The binder, a nanobody, covers a patch of helices and loops on a response regulator receiver protein from Gammaproteobacteria. This surface mixes hydrophobic and charged side chains with exposed backbone.

Target: MARILLIEDSPTDRAVFTQWLERGGHQVIFATNAEDGLELARKQLPDLVLMDVVLPGMSGFQATRALTRDGTTNKIPVLIVSTKSMETDRAWAMRQGAVDYVVKPPREEDLMARINQLVGAA

Starting nanobody: QVQLVETGGGLVQAGGSLRLSCAASGRTRPFLHMAWFRQAPGTEREFVALIKVGGITEYADSVKGRFVISRDNDKNMAYLQMNSLKSEDTAIYYCGAAERNYLEDIGDTSEYDYWGQGTQVTVSS

Computed backbone of the complex, before any changes:
């Protein structure tokens, strides 16, 4: 079991990912914008951040950089899940400090396997 | 307390292969980065390969195509498969690990939080 912060403004995607994560035995903390997500990450110290790139205001790339360069949150893995599918988007995500990049829509089995690898066995 | 222990070193003829293992203990979550460095006598520790927790890898040019890094996050293990070994590969091989998401310079030893004691690889001609 891990505590996972989902930063996602799409109600449909948020509902689907929350359901998958809860079925996988994880707790979900969610935010609908990057600024709230950053605050929750600092206060709640989740085990993993699932980050959408296209967010209102600050982008998920900018939010990822903020998390990975802040001494309070820089040990929390960030998995980007995004409709952006170009190799340059993936490369940019890695430069911000993301540990992996998944293109939407993922298959449940594939996304959950990646998440479980990132948080490891308890 | 975190410990990294390398195994699998030894003496091998040029052109041969070895597989190194690095076992991490004292930690329940996978390290965000695991890496292999090596040090020949009279030189500084040099970068060999890195693998991120998600499986992304980086290699030094001198080993690219011959060495393969991998990991098992459930067992908290990293591996280095070394093929087509050359006498220039003779060194003590060290496993390193980092807890942070972003490393400014993956070849800089100061970026890594923990180190093993090393395992000797000797390639005879």
């Amino acid at each position: 079991m891990a505590r996972i912060l989902l930063i996602e403004d799409s109600p449909t995607d948020r509902a689907v990912f929350t359901q998958w994560l809860e079925r996988g035995g994880h707790q979900v903390i969610f935010a609908t914008n990057a600024e709230d997500g950053l605050e929750l990450a600092r206060k709640q110290l989740p085990d993993l951040v699932l980050m959408d790139v296209v967010l209102p205001g600050m982008s998920g790339f900018q939010a990822t950089r903020a998390l990975t360069r802040d001494g309070t949150t820089n040990k929390i893995p960030v998995l980007i899940v995004s409709t952006k599918s170009m190799e340059t988007d993936r490369a940019w995500a890695m430069r911000q400090g993301a540990v992996d990049y998944v293109v939407k829509p993922p298959r449940e089995e594939d996304l959950m396997a990646r998440i479980n690898q990132l948080v490891g066995a308890a | 307390q975190v410990q990294l222990v390398e195994t699998g070193g030894g003496l091998v003829q040029a052109g041969g292969s070895l597989r190194l293992s690095c076992a991490a203990s004292g930690r329940t979550r996978p390290f965000l980065h695991m890496a292999w460095f090596r040090q020949a006598p009279g030189t500084e520790r040099e970068f060999v390969a890195l693998i991120k927790v998600g499986g992304i890898t980086e290699y030094a040019d001198s080993v690219k195509g011959r060495f393969v890094i991998s990991r098992d996050n459930d067992k908290n293990m990293a591996y280095l498969q070394m093929n087509s070994l050359k006498s220039e590969d003779t060194a003590i091989y060290y496993c390193g690990a980092a807890e942070r998401n972003y490393l400014e310079d993956i070849g800089d030893t100061s970026e890594y939080d923990y180190w093993g004691q090393g395992t000797q690889v000797t390639v005879s001609s």

Residues are numbered sequentially along each chain, without an antibody numbering scheme. All structures and binding effects here are model predictions, not experimental findings. Each trial edits the binder, starting from the best design so far, and is compared with that design.

## Trial 1

Problem: Val53 in CDR2 rests on target Val99 and Leu118, and Arg100 in CDR3 on target Asn74. How would you characterise the effect of tyrosine in place of each?

Solution: Very unfavourable: predicted binding suffers greatly. Tyr53 adds a hydrogen bond to target Gln117 and Tyr100 reaches target Lys75, while binder Arg29 loses its salt bridge to target Asp47. These shifts do not reveal which edit is responsible.

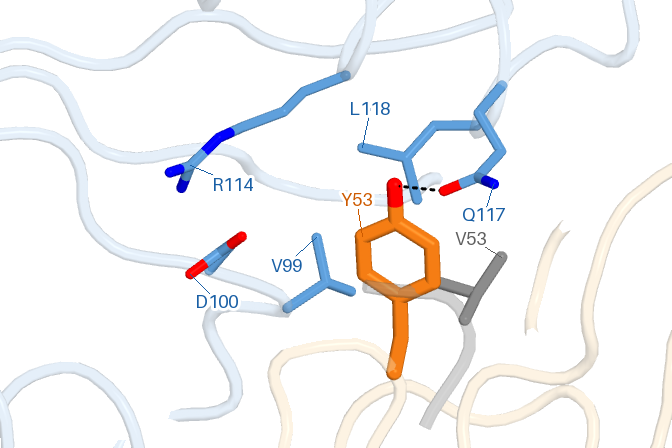
Tyrosine (orange) in place of Val53 (gray), with target Val99, Gln117 and Leu118 (blue). In every panel, a dashed line is a polar contact in that particular model; some don't hold up in repeat predictions, and the text doesn't count them.

## Trial 2

Problem: Gly54 grazes target Val99, Asp100 and Leu118; Glu99 touches target Lys75; Asn101 hydrogen-bonds to the backbone of target Asn74 and Ile76. How do aspartate in place of Gly54, tyrosine in place of Glu99 and leucine in place of Asn101 affect the bound state?

Solution: It is predicted to be severely destabilised, with no reliable pose. Leucine's side chain cannot hydrogen-bond, and aspartate may repel target Asp100.

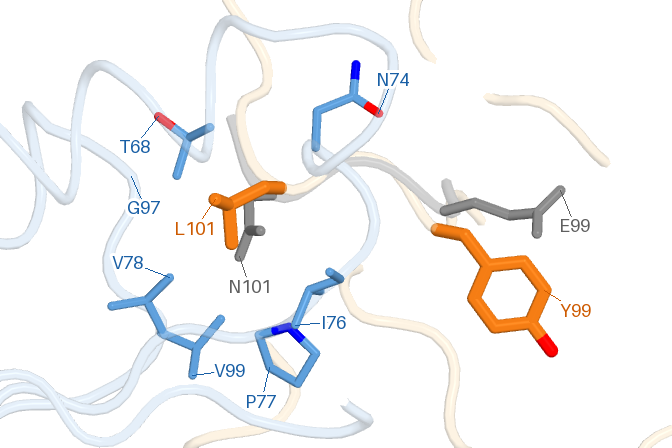
Leucine in place of Asn101 and tyrosine in place of Glu99, overlaid on the earlier pose near target Thr68, Asn74 and Ile76.

## Trial 3

Problem: Arg100 lies against target Asn74. With only tyrosine in place of Arg100, does the binder gain or lose affinity?

Solution: It loses predicted affinity. The ring touches both target Asn74 and Lys75, so the contacts leave the loss unexplained.

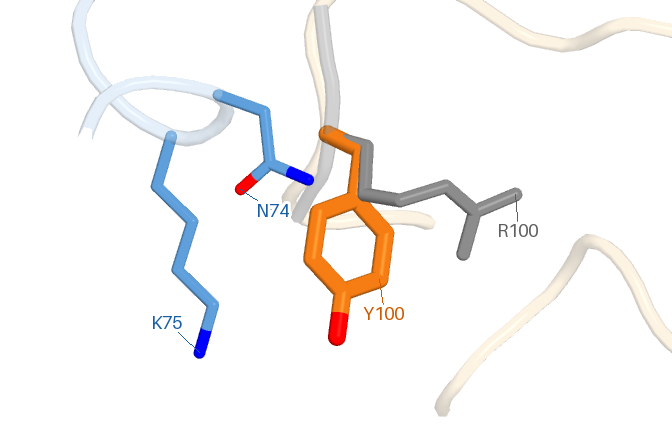
Tyrosine in place of Arg100, beside target Asn74 and Lys75.

## Trial 4

Problem: Val53 touches target Val99 and Leu118, Ile56 touches target Met94, and Asn101 bonds to target backbone. Is binding worse or better with threonine in place of Val53, valine in place of Ile56 and proline in place of Asn101?

Solution: Far worse in the prediction, which finds no dependable placement. Proline lacks both a backbone NH and asparagine's amide, and the other edits may weaken hydrophobic packing.

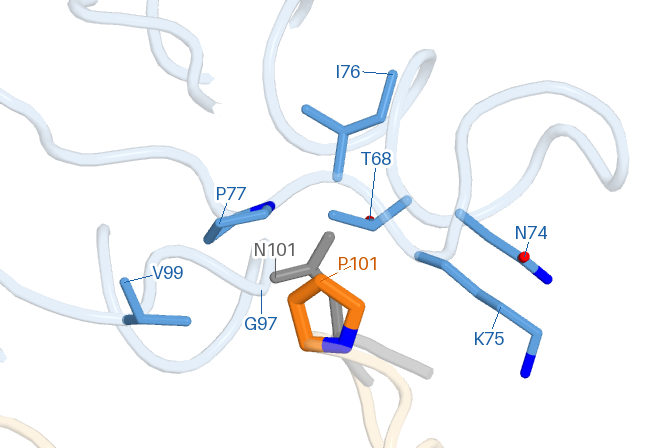
Proline in place of Asn101, near target Thr68, Asn74 and Ile76.

## Trial 5

Problem: Arg29 in CDR1 forms a salt bridge with target Asp47, and Tyr102 lies on target Arg69 and Gly97. What do glutamate in place of Arg29 and leucine in place of Tyr102 do to binding?

Solution: They sharply weaken predicted binding, leaving the pose uncertain. Glutamate could repel Asp47, and leucine offers Arg69 no aromatic face.

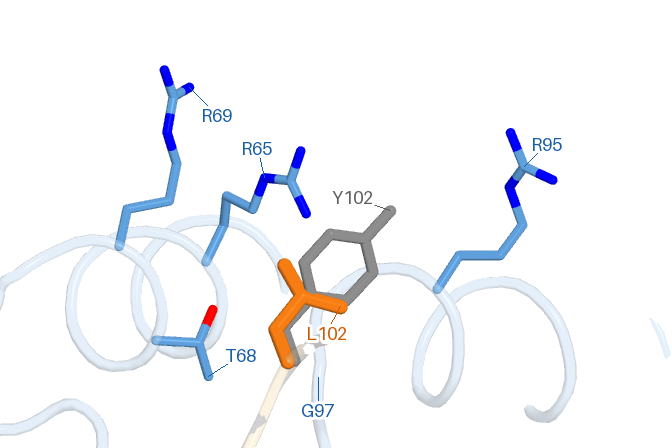
Leucine in place of Tyr102, near target Arg69 and Gly97.

## Trial 6

Problem: Thr28 has no lasting target contact, while Val53 touches target Val99 and Leu118. With lysine in place of Thr28 and tyrosine in place of Val53, does the binder become less sticky?

Solution: No, it is predicted to become stickier, and both edits are kept. Lys28 only brushes target Gly120. Tyr53 retains valine's contacts and hydrogen-bonds to target Gln117, as does binder Asp74. A ring with a hydroxyl plausibly suits this partly hydrophobic, partly polar site. Binder Arg29 again loses its salt bridge, which therefore seems dispensable.

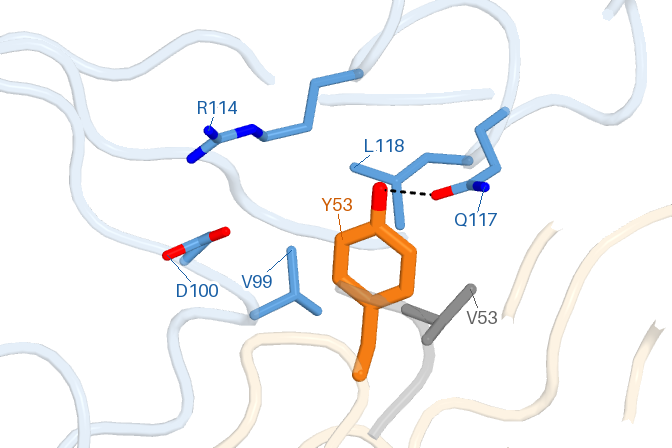
Tyrosine in place of Val53, among target Val99, Gln117 and Leu118.

## Trial 7

Problem: Lys28 brushes target Gly120, Pro30 touches target Gln117, and Tyr53 covers target Val99, Gln117 and Leu118. Characterise the effect of arginine in place of Lys28, leucine in place of Pro30 and aspartate in place of Tyr53.

Solution: Strongly unfavourable: modelled binding suffers and no clear pose emerges. Aspartate probably fits poorly against hydrophobic residues, and losing proline may loosen CDR1.

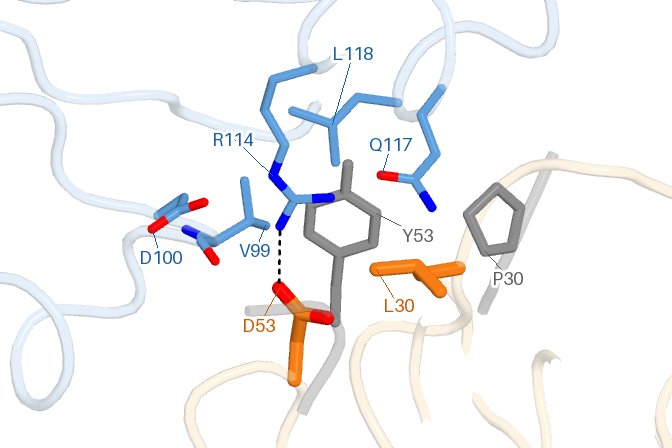
Aspartate in place of Tyr53 and leucine in place of Pro30, near target Val99, Gln117 and Leu118.

## Trial 8

Problem: Tyr53 hydrogen-bonds to target Gln117, Asn101 bonds to target backbone, and Tyr102 touches target Arg69. What happens to the bound state with lysine in place of Tyr53, arginine in place of Asn101 and glutamate in place of Tyr102?

Solution: The model greatly destabilises it and cannot place the binder confidently. Two rings and a compact amide give way to flexible, charged chains that may be costly to bury.

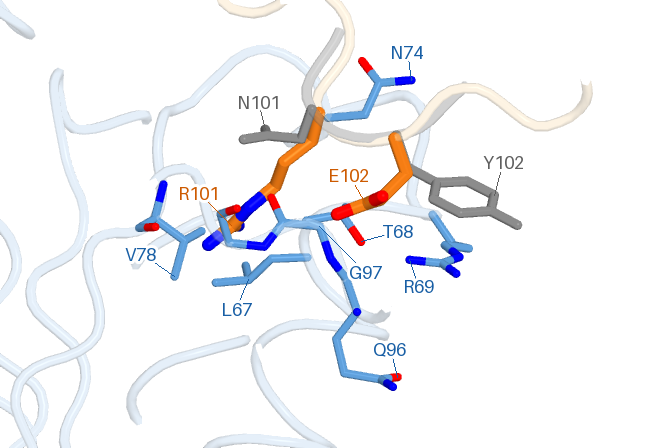
Arginine in place of Asn101 and glutamate in place of Tyr102, overlaid on the earlier pose near target Thr68, Arg69 and Asn74.

## Trial 9

Problem: Lys28 grazes target Gly120, Glu99 touches target Lys75, and Tyr102 touches target Arg69. Is affinity gained or lost with threonine in place of Lys28, glutamine in place of Glu99 and lysine in place of Tyr102?

Solution: Much predicted affinity is lost, along with any trustworthy pose. Removing an acid near Lys75 and adding a base near Arg69 may both be unwelcome.

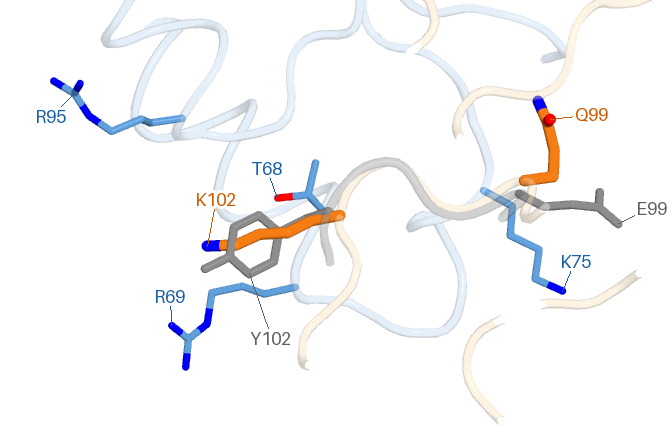
Lysine in place of Tyr102 and glutamine in place of Glu99, near target Arg69 and Lys75.

## Trial 10

Problem: Gly54 skims target Arg90 and Val99, Arg100 now touches target Asn74 and Lys75, and Tyr102 touches target Arg69. Is binding worse or better with alanine in place of Gly54, tyrosine in place of Arg100 and tryptophan in place of Tyr102?

Solution: Better, the model predicts, and all three carry forward. Ala54 meets target Asp100, Tyr100 keeps arginine's partners, and Trp102 spans target Arg69 and Arg95, perhaps through cation–π attraction. Tyr100 was unfavourable alone in trial 3, so it may depend on its surroundings or be offset by the other edits.

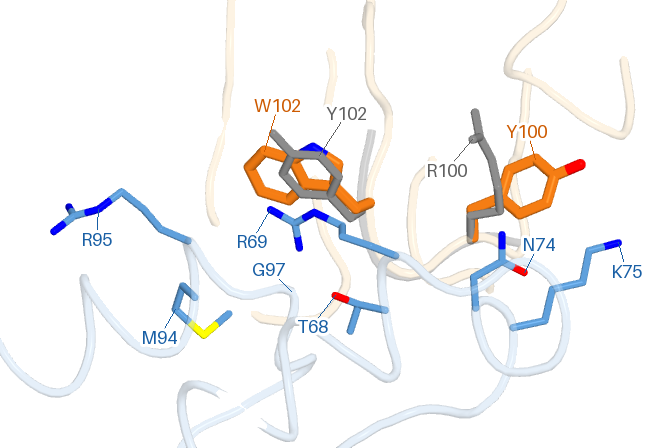
Tryptophan in place of Tyr102 and tyrosine in place of Arg100, with target Arg69, Asn74, Lys75 and Arg95.

## Trial 11

Problem: Arg29 now rests on target Leu118 and Val119, and Tyr53 on target Val99, Gln117 and Leu118. What do threonine in place of Arg29 and histidine in place of Tyr53 do to binding?

Solution: Predicted binding weakens drastically, with no convincing pose. Both side chains are shorter and may fall short of these partners.

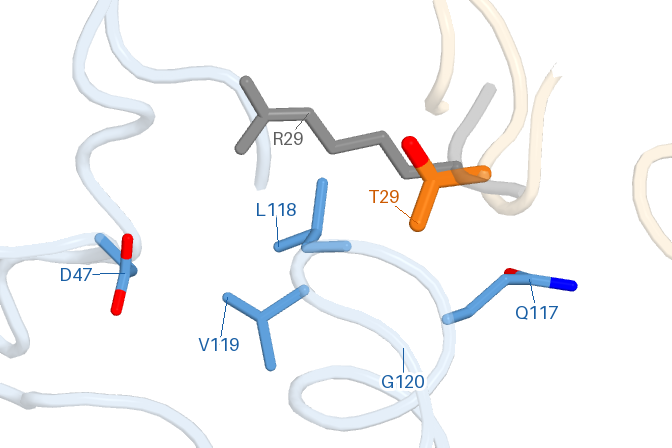
Threonine in place of Arg29, near target Leu118 and Val119.

## Trial 12

Problem: Arg29 touches target Leu118 and Val119, and Leu32 touches target Val99. Do proline in place of Arg29 and tyrosine in place of Leu32 make the binder less sticky?

Solution: Yes, far less sticky in the model, which settles on no pose. Proline may distort CDR1, and tyrosine may crowd Val99.

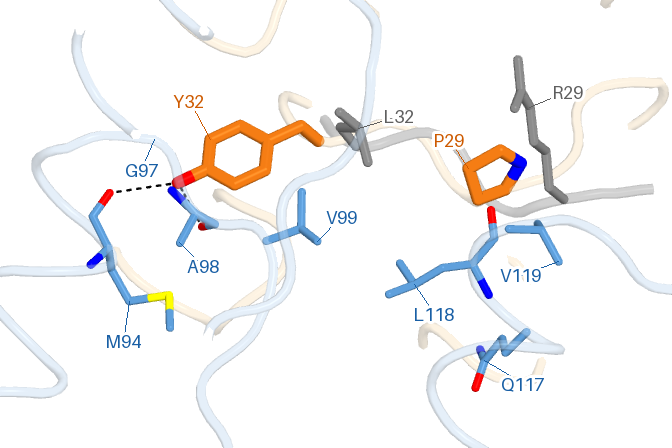
Proline in place of Arg29 and tyrosine in place of Leu32, near target Val99, Leu118 and Val119.

## Trial 13

Problem: Tyr53 touches target Val99 and hydrogen-bonds to target Gln117; Asn101 bonds to the backbone of target Asn74 and Ile76. Characterise the effect of tryptophan in place of Tyr53 and serine in place of Asn101.

Solution: Very unfavourable: computed binding suffers heavily. Ser101 still bonds to both target residues, but Trp53 gives up Val99 and the Gln117 hydrogen bond while reaching target Asp100. That suggests, without proving, a poor fit for the larger ring.

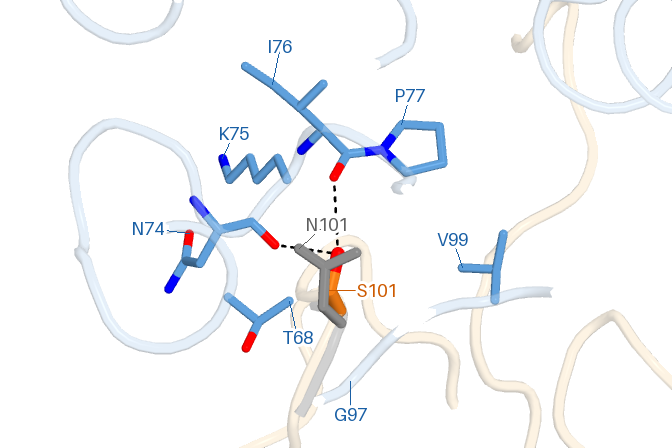
Serine in place of Asn101, beside target Thr68, Asn74 and Ile76.

## Trial 14

Problem: Lys28 touches target Gly120, Ile56 target Met94, and Trp102 target Arg69 and Arg95. How does the bound state respond to tyrosine in place of Lys28, tryptophan in place of Ile56 and glutamate in place of Trp102?

Solution: It is strongly destabilised in the prediction. Tyr28 keeps Gly120 and Trp56 adds target Arg90 and Ala91, but Glu102 leaves both of its predecessor's arginines, merely grazing target Met94 and Gly97. Opposite charge seems a poor substitute for a broad ring.

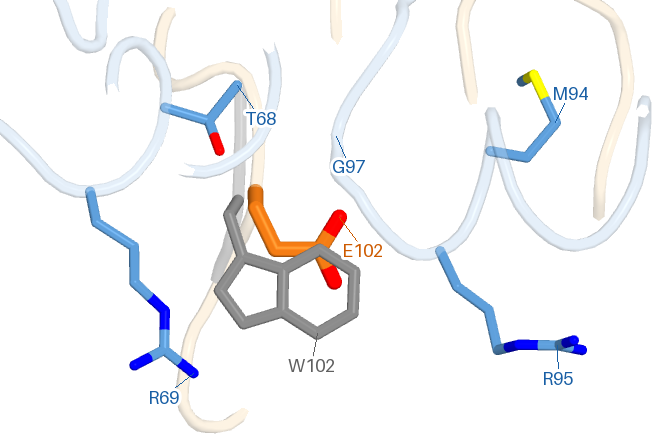
Glutamate in place of Trp102, near target Arg69, Met94, Arg95 and Gly97.

## Trial 15

Problem: Pro30 touches target Gln117, Ile56 target Met94, and Tyr100 target Asn74 and Lys75. Does affinity rise or fall with alanine in place of Pro30, valine in place of Ile56 and arginine in place of Tyr100?

Solution: Predicted affinity falls steeply. Ala30 and Val56 hold no steady contact, and Arg100 keeps only Asn74. Thinner packing at three sites is the likely cause.

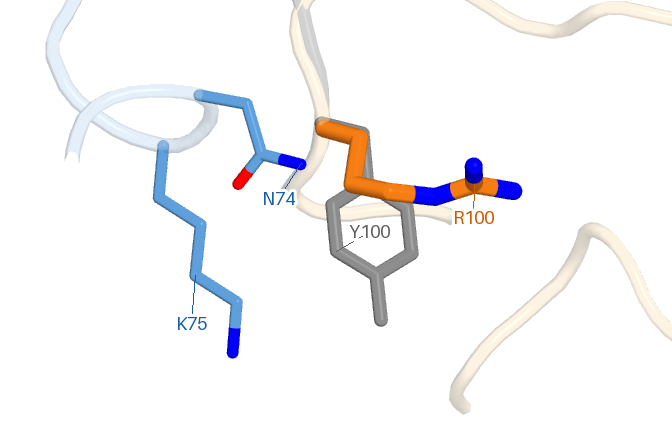
Arginine in place of Tyr100, beside target Asn74 and Lys75.

## Trial 16

Problem: Pro30 lies against target Gln117, and Tyr100 against target Asn74 and Lys75. Is binding worse or better with alanine in place of Pro30 and aspartate in place of Tyr100?

Solution: Worse, by the prediction. Ala30 makes a backbone hydrogen bond with Gln117, and binder Asp100 a salt bridge with Lys75. These apparently fail to repay the lost packing.

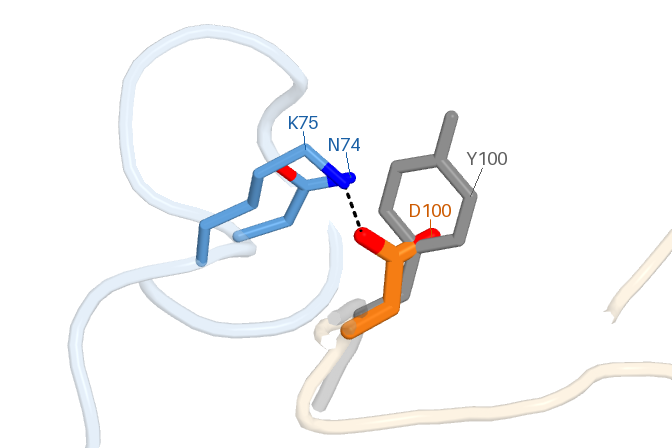
Aspartate in place of Tyr100, beside target Asn74 and Lys75.

## Trial 17

Problem: Lys52 in CDR2 makes no consistent target contact. What does arginine in place of Lys52 do to binding?

Solution: It strengthens predicted binding and is kept. Arg52 lies against target Met94 and hydrogen-bonds to the backbone of target Met94 and Ala98. Its longer reach and forked tip probably let it bridge the two carbonyls.

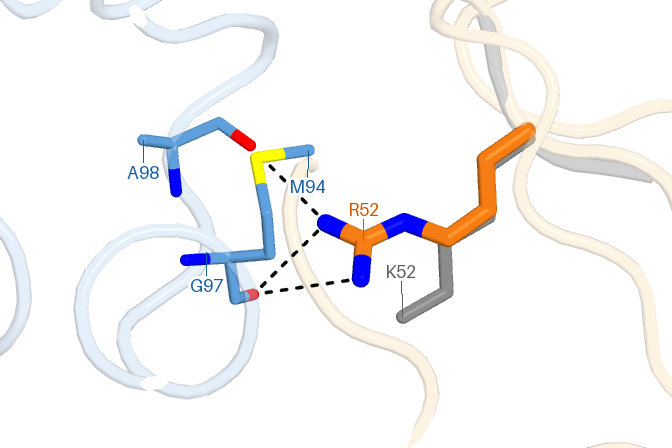
Arginine in place of Lys52, with target Met94, Gly97 and Ala98.

## Trial 18

Problem: Ala54 sits against target Asp100. With glycine in place of Ala54, does the binder become less sticky?

Solution: Yes, it is predicted to be much less sticky. Gly54 gains a backbone hydrogen bond with target Val99, but binder Arg52 stops packing against target Met94, and binder Asn73 against target Gln117. Alanine's methyl probably both fills space and steadies CDR2.

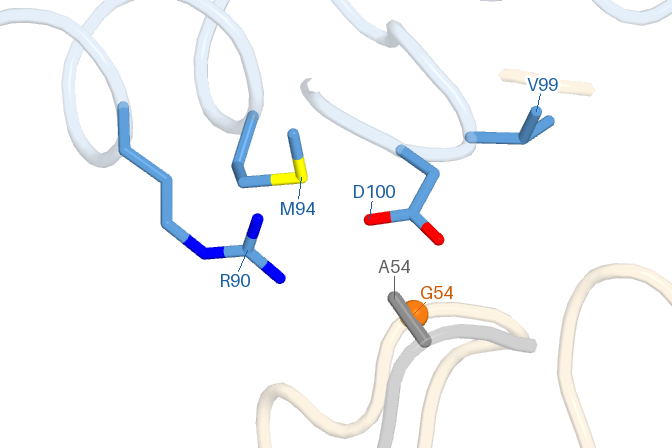
Glycine in place of Ala54, near target Met94, Val99 and Asp100.

## What the target wants

The best design overall comes from trial 17, with a confidently modelled interface and far better predicted binding than the start. Its new residues are Lys28, Arg52, Tyr53, Ala54, Tyr100 and Trp102.

Final nanobody: QVQLVETGGGLVQAGGSLRLSCAASGRKRPFLHMAWFRQAPGTEREFVALIRYAGITEYADSVKGRFVISRDNDKNMAYLQMNSLKSEDTAIYYCGAAEYNWLEDIGDTSEYDYWGQGTQVTVSS

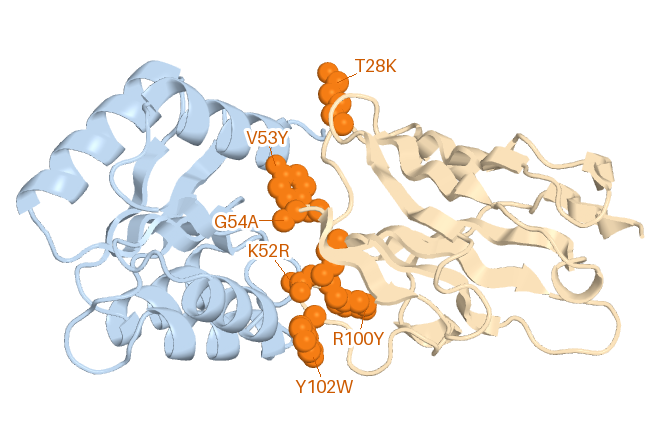
The whole final complex, target pale blue and binder pale orange, with side chains that differ from the start as orange spheres.

The predictions most directly favour two binder residues, each tested alone: Arg52, which reaches the backbone of target Met94 and Ala98, and Ala54, whose methyl meets target Asp100.

Evidence from combined edits favours Tyr53 across target Val99, Gln117 and Leu118, a broad ring such as Trp102 against target Arg69 and Arg95, and the compact, polar Asn101 along the target backbone from Asn74 to Ile76. It also supports keeping binder Arg29, Pro30, Leu32 and Ile56 for packing, and Glu99 near target Lys75. The individual worth of Lys28 and Tyr100 remains uncertain.

The predictions disfavour glycine at binder position 54 and, less conclusively, charged side chains at 53 or 102 and shorter ones at 30 or 56. An extra hydrogen bond or salt bridge is no assurance of better predicted binding when packing is given up to make it.